User: The target is a DUF3037 domain-containing protein from the Terrabacteria group.

Target sequence: MPYEYAVIRIVPRVERGERVNAGVVLFCRGRRFVGVALGLEPHHRDVLRILDPGIDLDRVQARLEAMRAVAAGESTAGPLAALGPAERFRWLVAPGSTVIQPSAVHAGRCLDPTATLAALYRSLASSLDVPAPRDATVP

Starting nanobody: QVQLQESGGGLVQPGGSLRLSCAASGSTVSINDVGWYRQAPGKQREPVAISLSNGVLLYAEPVKGRFTISRDNAQNKVYLQMNSLKPEDTAVYYCWLLRRDILELSWGQGTQVTVSS

This is the structural model for those sequences.
């Protein structure tokens, strides 16, 4: 099934343009699916503090949680809860003006949008690449 | 601080029209999401119309074809044109503005619309 996704980026100082990938939002029309996978993992927090020592990470976390509520269509999203999945996705990926800025939308095909979202997050937004286990050629 | 002030409510006969206005200060309408909610006596607030800054318009099913949301970016206002009004449209109407950059939602104080013969 076709899907669309964008990377959610945190831009600690807009004037500098430095960006940290910290989430993924995915939409699959055929499944009426819109979902997010979001940081902030400890690694994200460390990098953001280096880029902006004065960053308010609690406020960033609260904004990411609001995005999660919009994706889920929860009542805590306020008026945005009334939107259908496609409209919620379009809102989540709309060009940002400040600290949270989505990437361009990309397309793909999947069988399971939930599994695809998790895989995209690990590949694109988790700042920690877990090394593949070394091939233990045990004697 | 965002401040929203509704006006244009009143008493109108069934089939009549009203135009609600919402004046915003402390933020700009053009870059933000805006809309209208209503609350009838004894009911929860419900959405009426949504205008997202990206151009998406959404109307609640009971008002489709009768209500139109619009913006005046030069005057920093949001409007709700309500035509073919029915008694079930009787409610307090609230405008709202969502600052997308900080995800902060602001509400107006409301304006009463009463549709009665």
């Amino acid at each position: 099934m076709p899907y669309e996704y964008a990377v959610i980026r945190i831009v600690p100082r807009v004037e500098r343009g430095e960006r940290v990938n910290a989430g993924v939002v995915l939409f699959c029309r055929g499944r009426r699916f819109v979902g997010v996978a979001l940081g902030l993992e400890p690694h994200h927090r460390d990098v953001l503090r280096i880029l902006d020592p004065g960053i308010d990470l609690d406020r960033v976390q609260a904004r990411l949680e609001a995005m999660r509520a919009v994706a889920a269509g929860e009542s805590t999203a306020g008026p945005l809860a009334a939107l259908g999945p496609a409209e919620r996705f379009r809102w989540l990926v709309a060009p940002g003006s400040t600290v949270i800025q989505p990437s361009a939308v990309h397309a793909g095909r999947c069988l399971d949008p939930t599994a695809t979202l998790a895989a995209l997050y690990r590949s694109l937004a988790s700042s920690l690449d877990v090394p593949a286990p070394r091939d233990a050629t045990v004697p | 601080q965002v401040q929203l002030q509704e006006s244009g409510g009143g008493l109108v006969q069934p089939g009549g029209s009203l135009r609600l206005s919402c004046a915003a200060s402390g933020s700009t309408v053009s870059i933000n999401d805006v809309g209208w909610y209503r609350q009838a006596p004894g009911k929860q607030r419900e959405p009426v119309a949504i205008s997202l800054s990206n151009g998406v318009l959404l109307y609640a099913e009971p008002v489709k074809g009768r209500f139109t949301i619009s913006r005046d970016n030069a005057q920093n206002k949001v409007y709700l044109q309500m035509n073919s009004l029915k008694p079930e449209d009787t409610a307090v109407y609230y405008c709202w503005l969502l600052r997308r950059d900080i995800l902060e939602l602001s509400w107006g104080q409301g304006t009463q619309v009463t549709v009665s013969s």

Advisor: All structures and binding effects discussed here come from computation rather than measurement.

User: Numbering each chain sequentially, what do the nanobody substitutions D33M, L52F, W96I and L98I do?

Advisor: They are predicted to destabilize the complex. Originally, the binder's D33 hydrogen-bonds to target W91, L52 and L98 lie against that tryptophan, L98 also meets target L80, and W96 rests on target P79. The variant has no reliable pose, so its contacts are unknown, and the starting design stays.

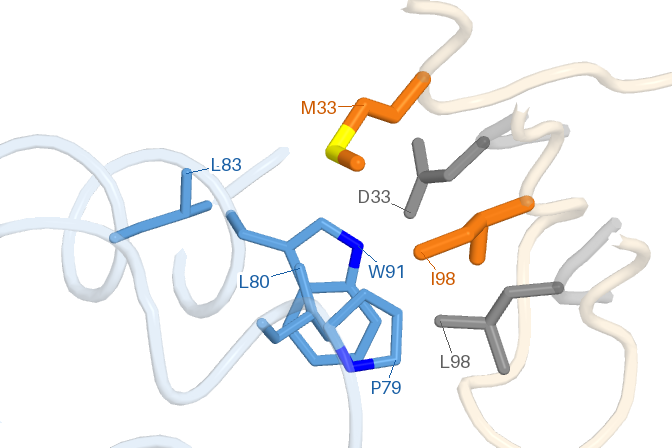
Binder L98I and D33M near target P79, L80, L83 and W91, with old side chains gray, new ones orange and target residues blue. In every panel, a dashed line is a polar contact in that particular model; some don't hold up in repeat predictions, and the text doesn't count them.

User: What about D33G, L58H, D101K and I102P?

Advisor: This design is predicted to destabilize the complex greatly and is dropped. The original residues contact target W91, L83, T98 and R63, respectively, while their replacements cannot be placed with confidence. Glycine and proline may disturb the loops, and lysine reverses a charge, but no single cause is isolated.

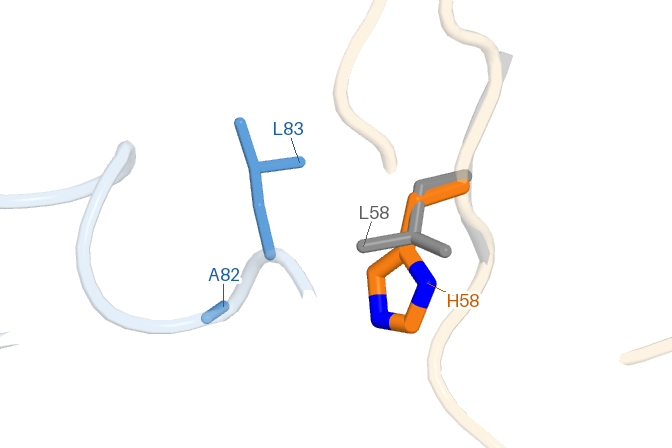
Binder L58H, laid onto the earlier design's pose, with target A82 and L83.

User: And L98I, R100P and I102Y?

Advisor: Strong destabilization is predicted, so the starting design remains. Binder R100 originally hydrogen-bonds to the target backbone at W91 and A94. Proline lacks arginine's donors and could reshape CDR3, the loop carrying all three substitutions, though there is no trustworthy pose to check this against.

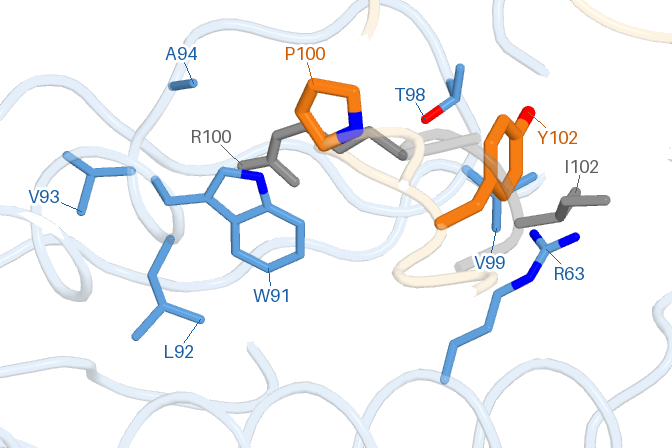
Binder I102Y and R100P with target R63, W91, A94 and T98.

User: What does L105W do?

Advisor: It is predicted to stabilize the complex greatly, giving the best design so far. Leucine touches only target P79, whereas tryptophan spreads over A77, G78 and P79. Its broad ring probably suits the shallow surface these small residues offer.

The pose also shifts. Binder Y37 gains a hydrogen bond to the target's P79 backbone, P47 reaches target L83, L58 leaves target L83 and meets R90, and L103 moves off target R63.

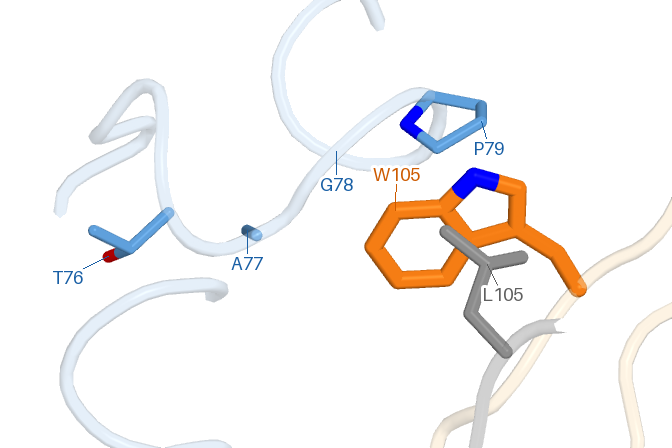
Binder L105W with target T76, A77, G78 and P79.

User: With W105 in place, what about D101E?

Advisor: The substitution is predicted to destabilize the complex sharply and is not kept. In the shifted pose, binder D101 makes a backbone hydrogen bond to target R63. Glutamate loses it and only grazes target R63, G96, S97 and T98, suggesting that the longer side chain fits poorly in this version of the loop.

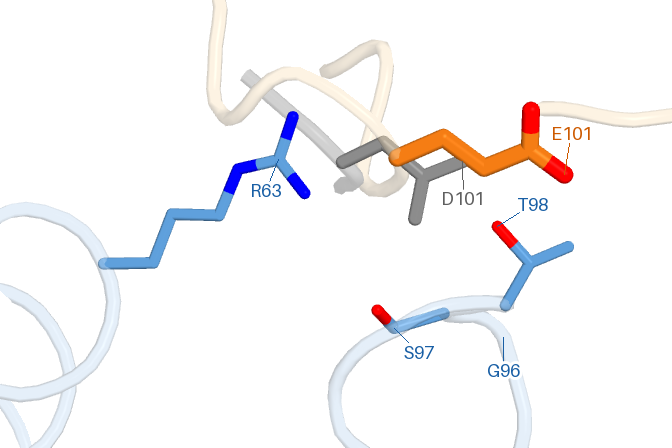
Binder D101E with target R63, G96, S97 and T98.

User: How does I50M fare?

Advisor: It is predicted to destabilize the complex, so I50 stays. Either side chain meets target L83, but the surroundings change. Binder W105 gains target L80 while W96 loses it, Y37 loses its hydrogen bond to target P79, and P47 leaves target L83. Isoleucine's shape may seat these neighbors better.

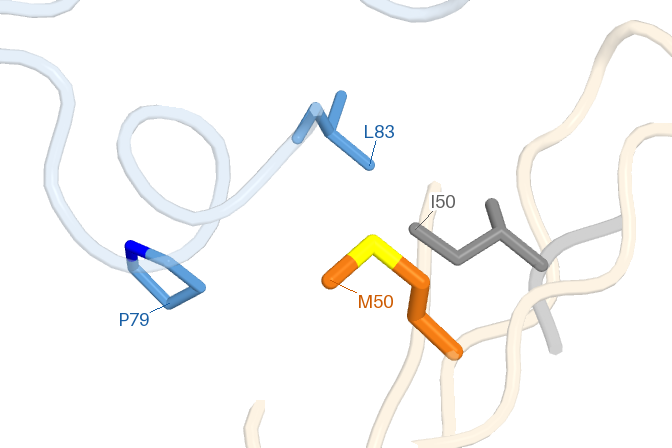
Binder I50M with target P79 and L83.

User: What happens with L58M, D101E and L103F?

Advisor: Together they are predicted to stabilize the complex, and this becomes the best design so far. Binder F103 keeps leucine's contacts with target A66 and W91 and adds V70, A77 and L80, apparently filling a hydrophobic pocket. M58 lies against target E87 and R90, as leucine does.

Binder E101 now retains the backbone hydrogen bond to target R63, forms a salt bridge with it, and hydrogen-bonds to S97 and T98. Since D101E alone fares badly, its effect seems to depend on its neighbors, and no one substitution can take the credit.

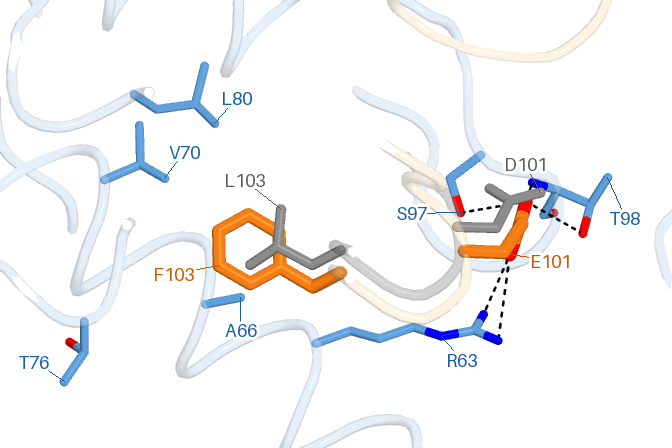
Binder L103F and D101E with target R63, A66, V70, L80, S97 and T98.

User: From there, what about I50L, S53A, R100M and F103M?

Advisor: The set is predicted to destabilize the complex and is discarded. Binder M103 touches target R63, A66 and W91 but gives up V70, A77 and L80. M100 stays against target W91, trading the hydrogen bond to its backbone for a backbone bond to target R63. L50 still meets target L83, and position 53 has no lasting contact either way. A less well-filled pocket may contribute.

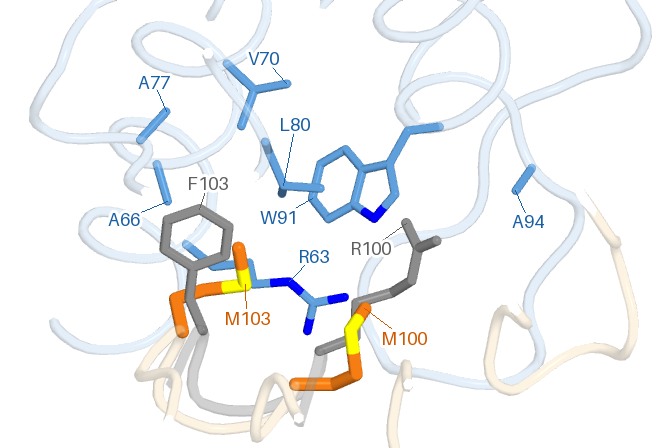
Binder F103M and R100M with target R63, A66, V70, A77, L80 and W91.

User: And L52Y, R100V and E101Y?

Advisor: A large destabilization is predicted, and none carries forward. Binder Y101 rests on target R59, abandoning the polar network with R63, S97 and T98. V100 loses the hydrogen bond to the target's W91 backbone, and M58 loses target R90, although Y52 still meets W91. The missing polar bonds are a plausible cause.

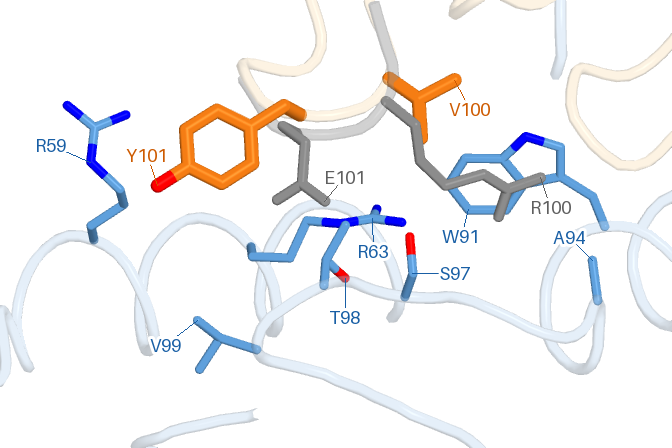
Binder E101Y and R100V with target R59, R63, W91, S97 and T98.

User: What do I50F, L52Y and S53L do?

Advisor: They are predicted to destabilize the complex, leaving the best design so far unchanged. Binder F50 and Y52 keep the same target partners, L83 and W91, while L53 just brushes target P95. N54 gains a hydrogen bond to that proline's backbone, but P47 loses target A82. The larger rings seem to add bulk without finding new partners.

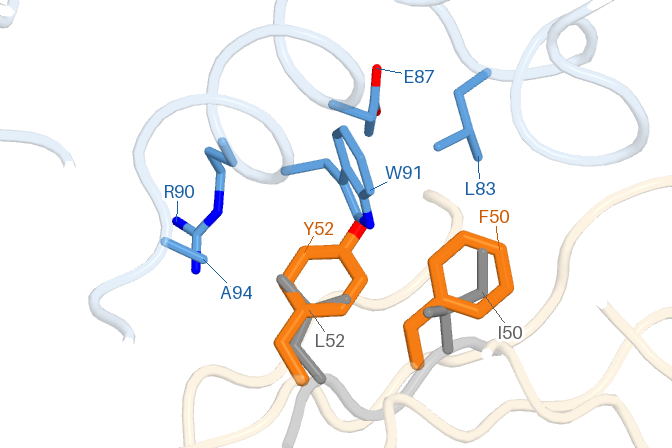
Binder L52Y and I50F with target L83, E87, R90, W91 and A94.

User: What about N54S alone?

Advisor: Predicted stability is essentially unchanged, so it is not adopted here. Asparagine and serine both sit against target P95, which appears to accept either small polar residue.

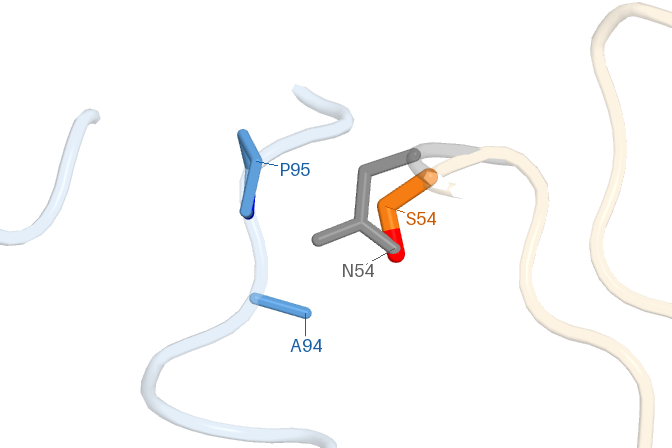
Binder N54S with target A94 and P95.

User: How about L52R, S53G, L57T and F103Y?

Advisor: These are predicted to destabilize the complex severely and are dropped. Beforehand, binder L52 lies on target W91, F103 occupies the hydrophobic pocket, L57 skims target R90, and S53 has no stable partner. Adding a charge and a hydroxyl at nonpolar contacts could be costly, but without a dependable pose that remains conjecture.

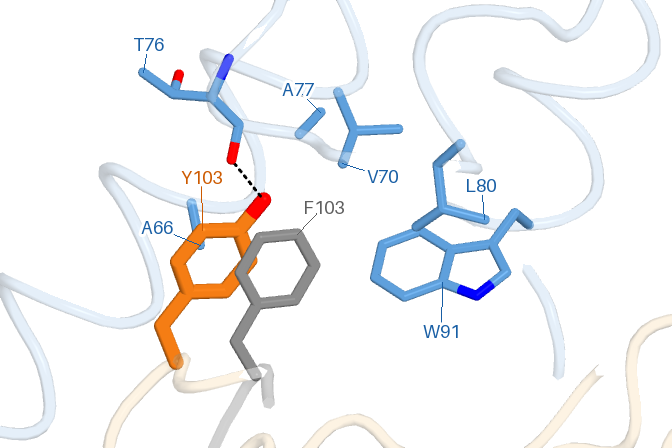
Binder F103Y with target A66, V70, A77, L80 and W91.

User: What does I102E do?

Advisor: It is predicted to leave the complex about as stable as before, so I102 stays for now. Isoleucine only grazes target R59, and glutamate finds no consistent partner, suggesting a peripheral position. Binder F103 loses target L80 with no evident penalty.

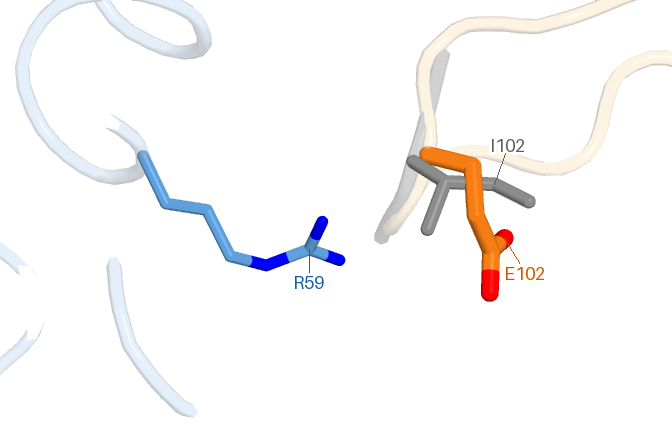
Binder I102E with target R59.

User: And I50L, L52A, S53A and W96F?

Advisor: This design is predicted to destabilize the complex and is set aside. Binder L50 only skims target L83 and nearby residues, A52 no longer reaches target W91, and F96 keeps target P79 but loses L80. Position 53 remains uninvolved. Thinner hydrophobic packing probably outweighs a new hydrogen bond from binder N54 to the target's P95 backbone.

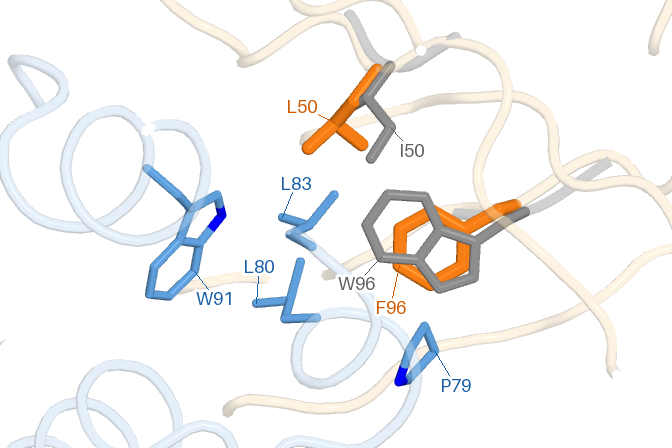
Binder W96F and I50L with target P79, L80, L83 and W91.

User: What happens with N54S, W96M, E101D and I102E?

Advisor: The combination is predicted to stabilize the complex and becomes the best design so far. Binder S54 stays on target P95, M96 keeps target P79 but loses L80, and E102 just brushes target R63. D101 preserves the hydrogen bonds to target R63, S97 and T98, without the salt bridge. These contacts do not explain the gain. N54S and I102E are each neutral alone, but neither W96M nor E101D is isolated.

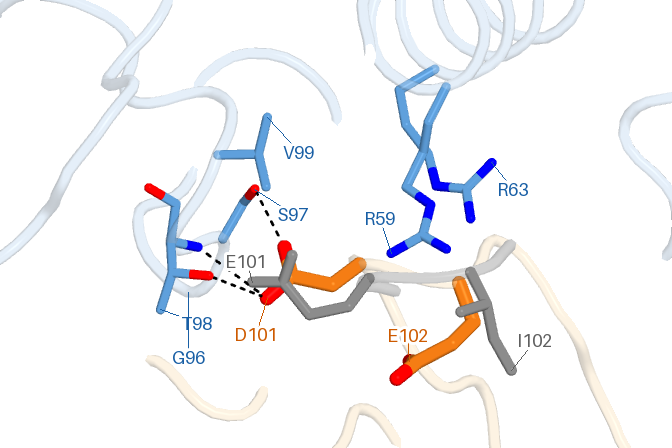
Binder E101D and I102E with target R59, R63, S97 and T98.

User: Which design is best overall?

Advisor: The one carrying N54S, L58M, W96M, I102E, L103F and L105W, with position 101 back to aspartate. It is predicted to form a far more stable complex than the starting nanobody, with a confidently modelled interface.

Final sequence: QVQLQESGGGLVQPGGSLRLSCAASGSTVSINDVGWYRQAPGKQREPVAISLSSGVLMYAEPVKGRFTISRDNAQNKVYLQMNSLKPEDTAVYYCMLLRRDEFEWSWGQGTQVTVSS

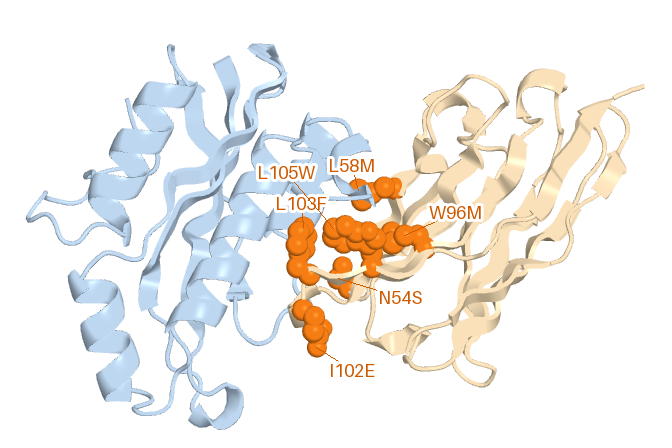
The whole final complex, with the target pale blue, the binder pale orange and side chains that differ from the start as orange spheres.

User: What does this target want from a binder?

Advisor: The predictions favor hydrophobic coverage of target P79, L80, L83 and W91. The clearest evidence is for tryptophan at binder position 105, lying across target A77 to P79. Phenylalanine at 103 appears to suit the pocket between target A66, V70 and W91, though it is never tested alone. Aliphatic side chains at binder I50, L52, M58, M96 and L98 extend the patch, supported by framework Y37, P47 and W107.

Around that patch, the predictions favor polar anchors: binder D33 and R100 bonding to target W91, and an acidic residue at 101 engaging target R63, S97 and T98, with the preferred length depending on context. Binder positions 54 and 102 tolerate serine and glutamate, respectively.

They disfavor methionine at binder position 50. With less certainty, because the substitutions come in groups, they also argue against proline in CDR3, replacing R100, removing the acid at 101, putting methionine or tyrosine at 103, and making L52 tiny, aromatic or charged.